The starting design is an antibody Fv, a heavy and a light variable domain, with no settled way of sitting on its target, a helix-turn-helix protein from Eubacteriales. None of its contacts can be assigned reliably.

The target sequence, possibly one domain of the full protein: MDGFGKRVLLLLGEIGYSQREFAKMIGVSEGALSRYLRDEREPKMEVIASMATALNTTTDYLLSGKKDKESFEETYRLVARGTSTMTDEEKTKLIKVLLNNGK

The starting antibody: VH: EVKLVESGGGLVQPGGSLKLSCAASGITVGDYGMSWVRQTPEKRLEWVAYILSVRNRKYYPDTVKGRFTISRDNAKNSLYLQMSSLRSEDTAMYYCARLFVPEGSDEGPAVWGAGTTVTVSS VL: DIQMTQSPSSLSASLGGKVTITCKASQDIFDSVAWYQHKPGKGPRLLIQYASTLQPDIPSRFTGSGSGRDYSFSISNLEPEDIAIYYCLQRKPPFTFGGGTQLEIK

Computed backbone of the complex, before any changes:
């Protein structure tokens, strides 16, 4: 998992958490966190998810380096999945919001 | 060499609008958290906007929230500050900056531009 | 919001001397403090992060210390180029600066 520790360190610096404070937030020891950040031990997915939540990012970014970007394609998929179960009235409300910039 | 160059400052009346620009070289603004910070005539530094490296999440202090908008254009490698409903207390030198570097990292230094002056006066 | 109370607001000291500037946070900031130097006509320069971590290419005569709410920054062996305004900055959003300290050299 190339660059995992580096990406976590980058986001910690942007949010202003120390490694000690971050370890406490995600429920791991400082020693375990240090090993994860040096890429000496791979954290379990539960730990990676906790890191992503605390850093306001995604597990995809932490694991692969792909930036979590809002895109039309992601928005389109979420809307398409959601509208498959919506009533016509609910769809009409959503269309009005989209056309009126969230009104 | 990492360089940030602000532009777009000037004289504006209260209630007016300005858009500040920050052109970056030697650093990719899309890769890092970027800020706008202002220095008032009283020599106080005030952070006014922050955009994260991922998800384009934006943060503002209450003093400017709703009036200022930070944005970036990765194709132009530029950072912007859209200011509206300007007040006399917004008079300051405005800097764009990468405020912080990661703990234990060699990812290059924190960097600030030389600033652009905004004067809000009738 | 976390308030940073910086003192003193101004200092005057002799070449070769030592000065100390303090910042007190309104709550524990877990060493998440930085110190900046600002000279006219230039952007601020980061000197120290995480209370005591000296940045690359910054002379070791600049030091930082403290924990909890109480942080200190010192310059020893003062040189003419040290004339500047110095600020502390706490790094938990929303970021807040101390009021600044103008250093003069007699």
């Amino acid at each position: 998992m190339d660059g995992f520790g580096k990406r976590v360190l980058l986001l910690l610096g942007e949010i202003g958490y120390s490694q000690r404070e971050f370890a406490k937030m995600i429920g791991v020891s400082e020693g375990a966190l240090s090993r994860y950040l040096r890429d000496e031990r791979e954290p379990k997915m539960e730990v990676i998810a906790s890191m992503a939540t605390a850093l306001n990012t995604t597990t995809d970014y932490l694991l692969s380096g792909k930036k979590d970007k809002e895109s039309f394609e992601e928005t389109y998929r979420l809307v398409a999945r959601g509208t498959s179960t919506m009533t016509d009235e609910e769809k009409t409300k959503l269309i009005k919001v989209l056309l009126n910039n969230g009104k | 060499e990492v360089k940030l160059v602000e532009s777009g400052g000037g004289l504006v009346q209260p209630g007016g609008s300005l858009k500040l620009s920050c052109a970056a070289s030697g650093i990719t603004v899309g890769d890092y958290g970027m800020s706008w910070v202002r220095q008032t005539p009283e020599k106080r530094l005030e952070w006014v906007a922050y955009i994260l490296s991922v998800r384009n999440r934006k943060y503002y202090p209450d003093t400017v929230k709703g009036r200022f908008t930070i944005s970036r254009d990765n194709a132009k490698n530029s950072l912007y500050l859209q200011m509206s409903s300007l007040r006399s207390e917004d008079t300051a030198m405005y800097y764009c900056a990468r405020l912080f570097v990661p703990e234990g990292s060699d990812e290059g230094p924190a960097v600030w531009g030389a600033g652009t002056t905004v004067t809000v006066s009738s | 919001d976390i308030q940073m109370t910086q003192s003193p607001s101004s200092l005057s000291a002799s070449l070769g001397g030592k000065v100390t500037i303090t910042c007190k946070a309104s709550q524990d900031i877990f060493d998440s403090v930085a110190w900046y130097q600002h000279k006219p006509g230039k952007g601020p320069r980061l000197l120290i992060q995480y209370a005591s971590t000296l940045q690359p290419d910054i002379p070791s005569r600049f030091t930082g210390s403290g924990s909890g709410r109480d942080y200190s920054f010192s310059i020893s062996n003062l040189e003419p180029e040290d004339i500047a305004i110095y600020y502390c900055l706490q790094r938990k959003p929303p970021f807040t600066f101390g009021g600044g300290t103008q250093l003069e050299i007699k």

Every structure and binding outcome here is a computer prediction, not a measurement. Residues are numbered sequentially along each chain, not by an antibody scheme. Each trial mutates the reference, the best design so far, and is compared with it.

What do heavy D31E/R55K do, two charge-preserving swaps in CDR-H1 and CDR-H2? Neither old residue has a dependable partner, and expected affinity stays about level. The antibody remains unsettled, and the start stays the reference.

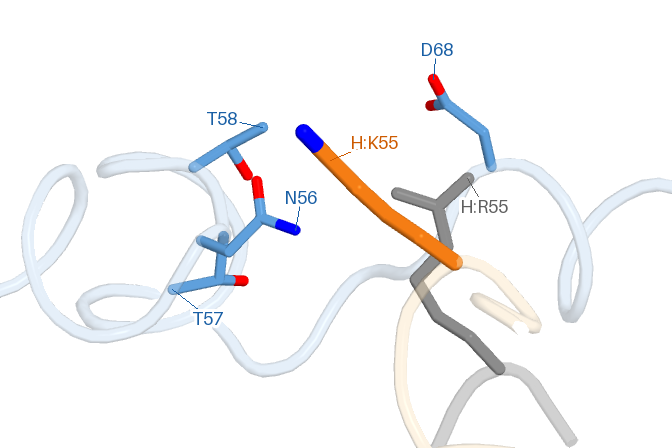
Heavy R55K near target Asn56, Thr57, Thr58 and Asp68, with the old side chain gray, the new one orange and target residues blue. In every panel, a dashed line is a polar contact in that particular model; the text counts only contacts that most of the models share.

How about light K92G/F95Q, which strip a positive charge and an aromatic ring from CDR-L3? Predicted affinity hardly moves. With no clear placement before or after, contacts cannot say why.

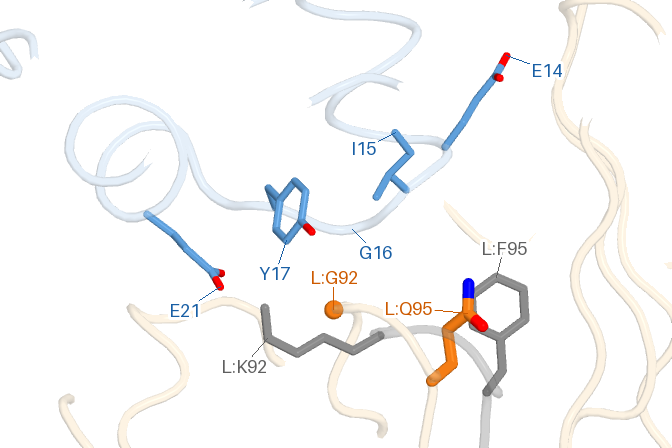
Light K92G/F95Q beside target Glu14, Ile15, Gly16, Tyr17 and Glu21.

Does heavy Y59F matter? It removes the hydroxyl from a CDR-H2 tyrosine with no known partner. The modelled affinity is much the same, and the placement stays uncertain.

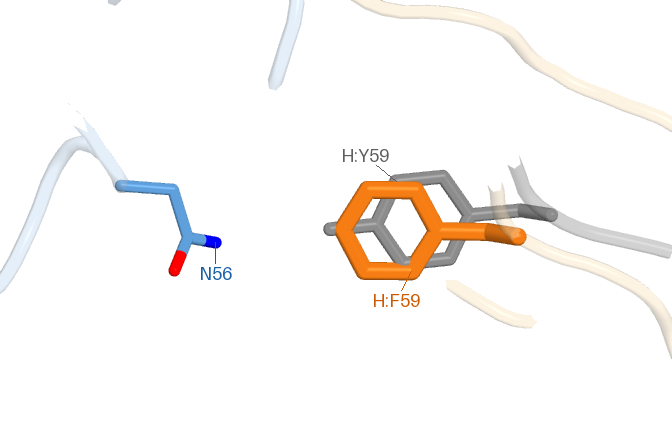
Heavy Y59F near target Asn56.

What happens when heavy G33F puts a large ring in place of a CDR-H1 glycine? This is expected to reduce affinity. Crowding or lost backbone freedom could be responsible, but there is no reliable structure to check against.

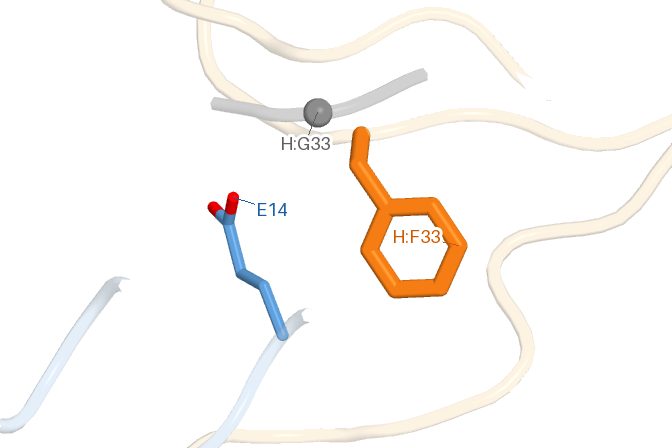
Heavy G33F beside target Glu14.

What of heavy Y32V/E103R, which shrink a CDR-H1 aromatic and reverse a charge in CDR-H3? No appreciable change in affinity is expected. Heavy Val32 only grazes target Glu14, and heavy Arg103 finds no lasting partner.

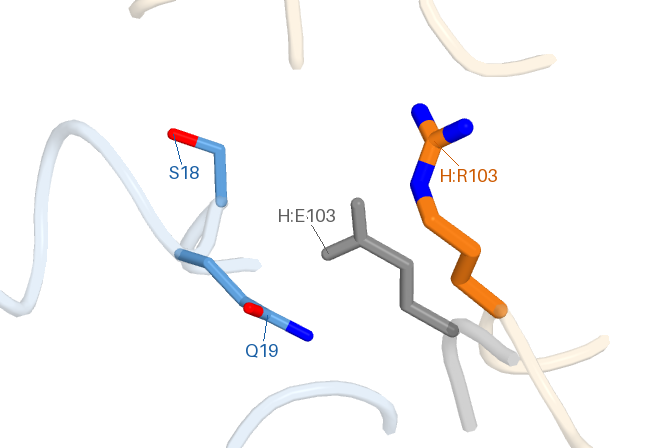
Heavy E103R with target Ser18 and Gln19.

How does heavy F100L fare, trading a CDR-H3 ring for a branched hydrophobic side chain? Predicted affinity is essentially unchanged. Neither residue has contacts firm enough to interpret.

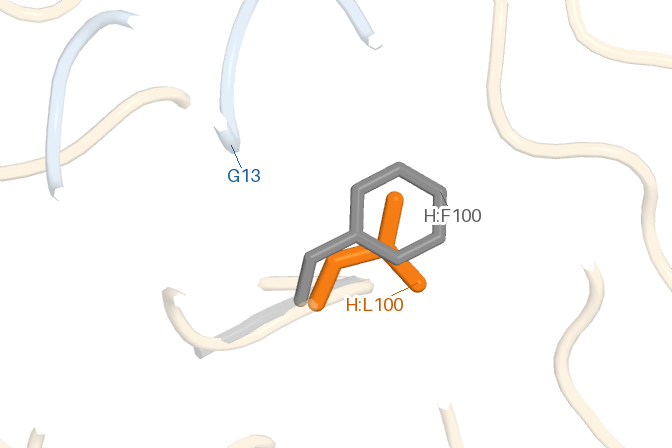
Heavy F100L near target Gly13, with the old binder laid onto the new pose.

And heavy Y59H/E103V, which give CDR-H2 a smaller polar ring and take an acid out of CDR-H3? The pair is expected to reduce affinity. The pose is too uncertain to explain the loss, and neither mutation can be singled out.

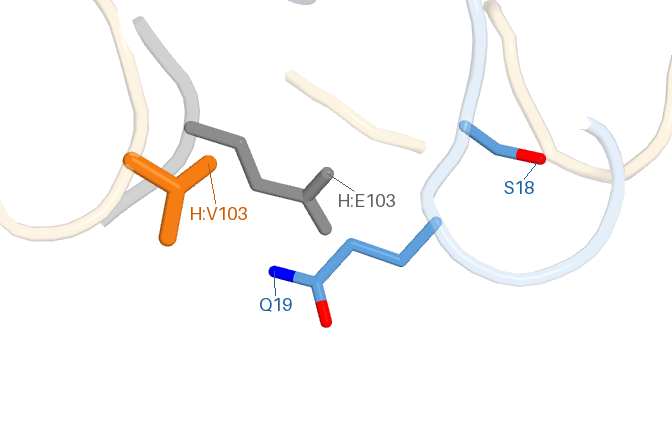
Heavy E103V with target Ser18 and Gln19.

What if heavy R55K is paired with light F95V, which trims a CDR-L3 ring? Expected affinity again holds about steady, so the start is still the reference. Heavy Lys55 merely brushes target Asn56, Thr58 and Asp68, while light Val95 makes no consistent contact.

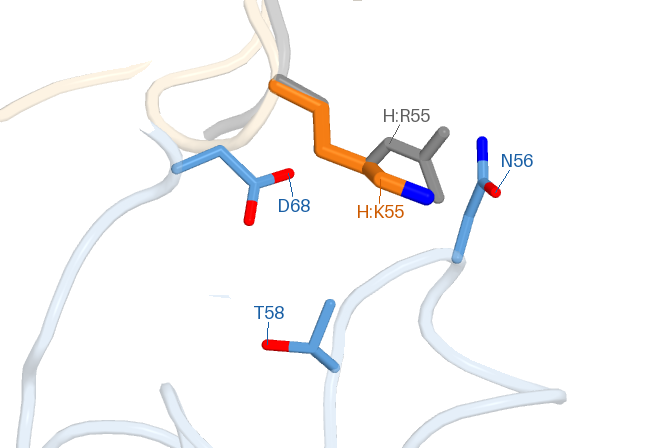
Heavy R55K near target Asn56, Thr58 and Asp68.

What comes of heavy L52R, which replaces a CDR-H2 leucine of uncertain contacts with a long, positive side chain? It is expected to enhance affinity, and this design becomes the reference. The antibody now takes a defined position, with heavy Arg52 forming a salt bridge to target Glu14 and a hydrogen bond to the backbone of target Leu55. Arginine can donate several hydrogen bonds at once, and linking these two helical residues probably anchors the complex.

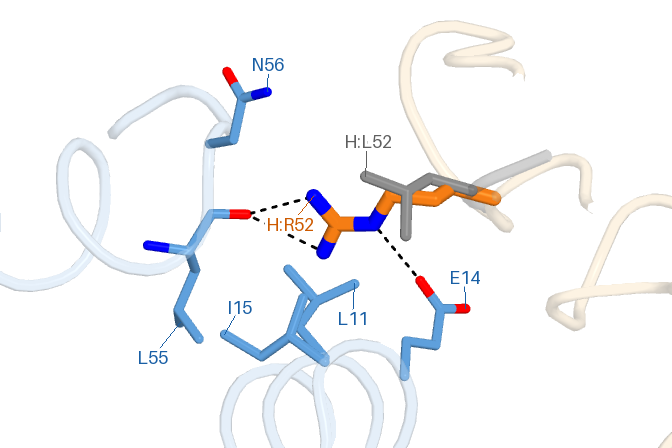
Heavy L52R among target Leu11, Glu14, Ile15, Leu55 and Asn56.

How do heavy R57L and light F30H work together? In the reference, heavy Arg57 in CDR-H2 hydrogen-bonds to Asn56 in a target loop, and light Phe30 in CDR-L1 rests against target Glu21. The combination is expected to enhance affinity greatly, and both mutations join the reference.

Heavy Leu57 now lies against Asn56, light His30 keeps the contact with Glu21 while adding a hydrogen bond, and heavy Arg52 gains packing against target Glu14. A polar ring plausibly suits an acidic neighbor better than phenylalanine does, and leucine may ease repulsion in an arginine-rich loop. The trial cannot divide the credit.

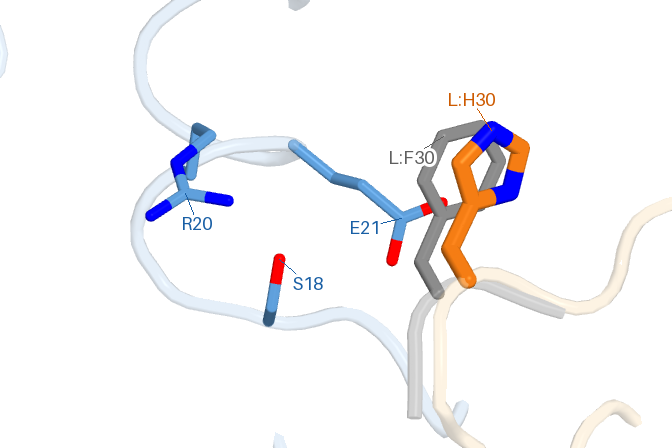
Light F30H with target Ser18, Arg20 and Glu21.

What does heavy R52L, a return to the original leucine, do in this setting? Heavy Arg52 packs and pairs its charge with target Glu14, and bonds to the backbone of target Leu55. Reverting it is expected to reduce affinity sharply, so the arginine stays. The variant loses its defined pose even with heavy Leu57 and light His30 present, which supports reading Arg52 as an anchor.

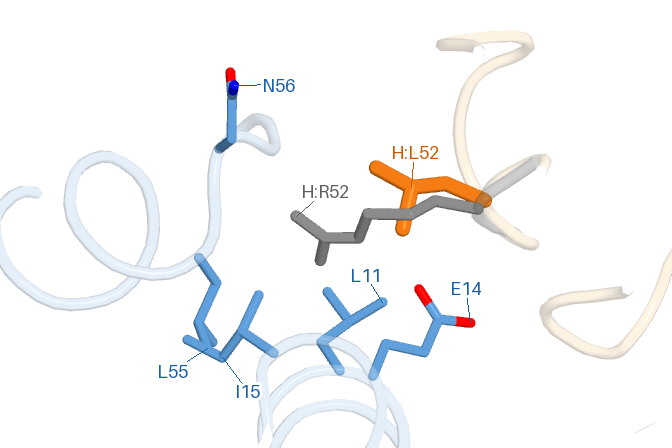
Heavy R52L laid onto the earlier design's pose, among target Leu11, Glu14, Ile15, Leu55 and Asn56.

What about heavy R52Y with light H30F? These replace the arginine that holds target Glu14 and Leu55 and the histidine bonded to target Glu21. A large reduction in affinity is expected, and the reference stands.

Heavy Tyr52 keeps the Leu55 backbone bond and nestles among target Leu11, Glu14, Ile15, Leu55 and Asn56, but cannot make the salt bridge. Light Phe30 touches Glu21 without a hydrogen bond. Elsewhere, heavy Arg55 loses its bond to Asn56, and light Lys92 lets go of target Gly16, where light Arg91 now packs. Broader packing seems a poor substitute for the polar contacts, though either mutation may contribute to the loss.

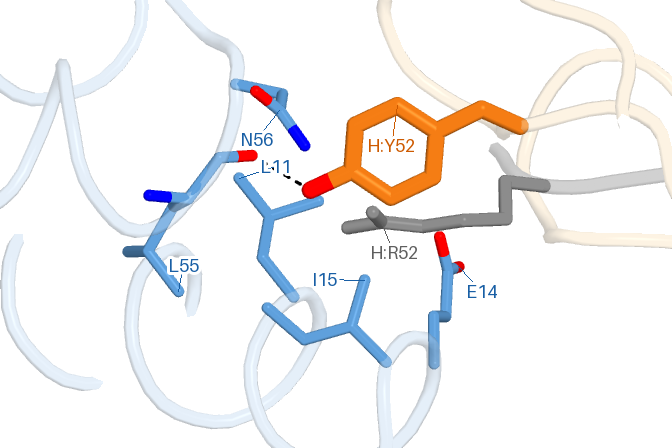
Heavy R52Y among target Leu11, Glu14, Ile15, Leu55 and Asn56.

Where do heavy Y50Q and light K92A lead? Heavy Tyr50 in CDR-H2 leans on target Glu14 and hydrogen-bonds to its backbone. Light Lys92 does the same at target Gly16 and also forms a salt bridge with target Glu21. The mutations are expected to reduce affinity substantially and are dropped.

Heavy Gln50 retains the backbone bond but not the packing, and light Ala92 only skims target Ile15 and Tyr17. Heavy Arg55, Tyr59 and Glu103 pick up contacts with target Asp68, Asn56 and Gln19 respectively, apparently too little to offset the missing ring and charge.

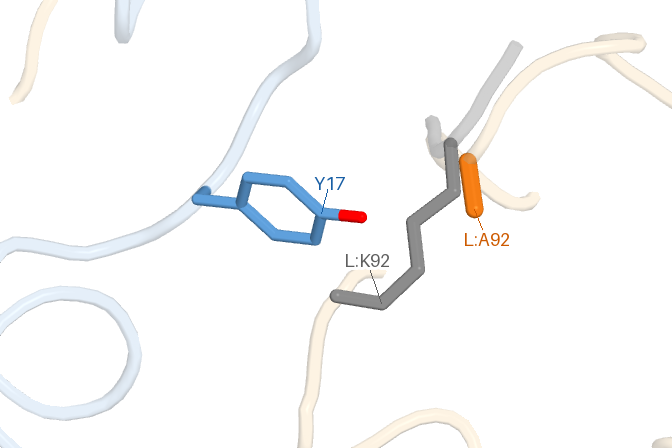
Light K92A near target Tyr17, with the old binder laid onto the new pose.

What follows when heavy E103L and light K92F turn two charged residues hydrophobic? Heavy Glu103 has only glancing contact with target Leu9 and Gln19, whereas light Lys92 engages target Gly16 and Glu21. Affinity is expected to fall steeply, leaving the reference in place. The variant has no reliable pose. Losing the lysine is the likelier cause, although it is never mutated alone. Its removal from the starting design may have mattered little because there was no settled interface to disrupt.

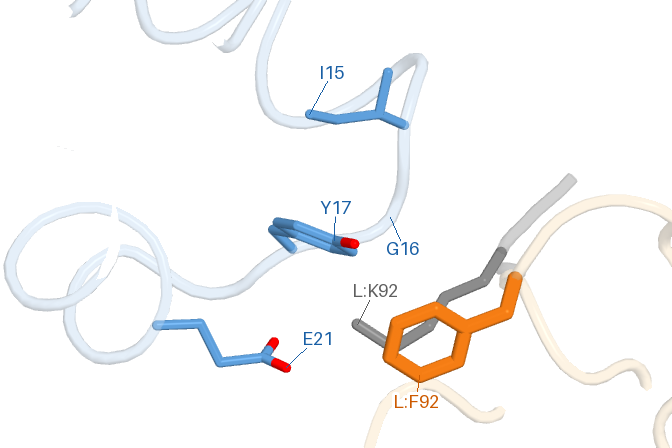
Light K92F laid onto the earlier design's pose, with target Ile15, Gly16, Tyr17 and Glu21.

What is the effect of heavy Y32W/G33A, which enlarge two neighbors in CDR-H1? Heavy Tyr32 sits against target Leu10, and the backbone of heavy Gly33 hydrogen-bonds to target Glu14. The pair is expected to enhance affinity and enters the reference.

Heavy Trp32 still covers Leu10, and heavy Ala33 packs against Glu14 in place of the hydrogen bond, while heavy Glu107 loses its packing against target Lys6. A broader ring and an added methyl may fit this helix face more snugly, though their effects are not separated. Phenylalanine at heavy position 33, tried in the starting design, may simply have been too large.

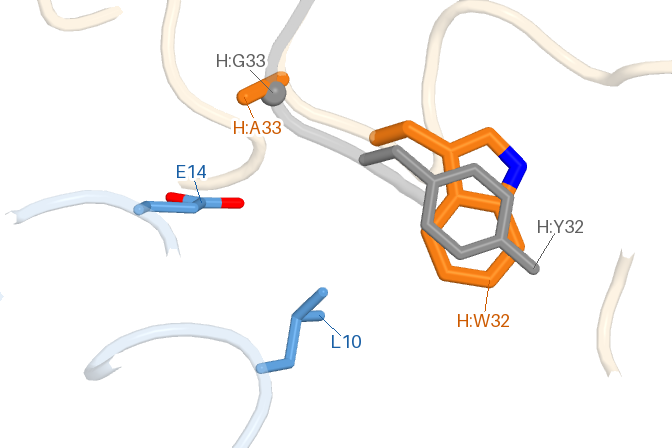
Heavy Y32W/G33A against target Leu10 and Glu14.

The best design overall carries heavy Y32W/G33A/L52R/R57L and light F30H. Its interface is confidently modelled, and its expected affinity is far above that of the start.

Its sequence: VH: EVKLVESGGGLVQPGGSLKLSCAASGITVGDWAMSWVRQTPEKRLEWVAYIRSVRNLKYYPDTVKGRFTISRDNAKNSLYLQMSSLRSEDTAMYYCARLFVPEGSDEGPAVWGAGTTVTVSS VL: DIQMTQSPSSLSASLGGKVTITCKASQDIHDSVAWYQHKPGKGPRLLIQYASTLQPDIPSRFTGSGSGRDYSFSISNLEPEDIAIYYCLQRKPPFTFGGGTQLEIK

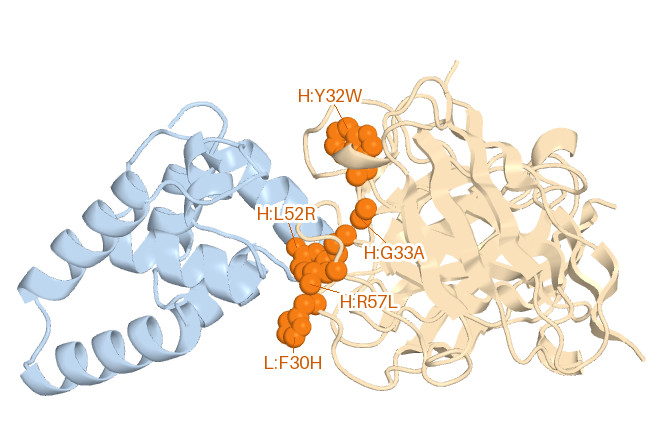
The whole final complex, with the target pale blue, the binder pale orange and side chains that differ from the start as orange spheres.

Against this target, the predictions favor a binder built around two acidic residues. Target Glu14 is best met by a long, positive side chain, heavy Arg52, which also reaches the backbone of target Leu55 and is the one gain isolated by single mutations. Around Glu14 sit the ring of heavy Tyr50, the hydrogen-bonding heavy Ser53 and the small heavy Ala33. Target Glu21 pairs with a polar ring, light His30, and a positive charge, light Lys92. Light Ser32 and Lys92 also bond to the target backbone at Gly16, and light Arg91 does so at Gly13.

Hydrophobic side chains complete the modelled fit: heavy Trp32 and Pro102 on target Leu10, heavy Val54 on target Leu11 and Tyr61, and light Pro93 on target Ile15. Heavy Leu57 and Arg55 meet target Asn56, and heavy Glu107 forms a salt bridge with target Lys6. The predictions argue against leucine at heavy 52 and a bulky ring at heavy 33. Less certainly, because the mutations came in pairs, they also disfavor tyrosine at heavy 52, losing the ring at heavy 50, and nonpolar side chains at light 30 and 92.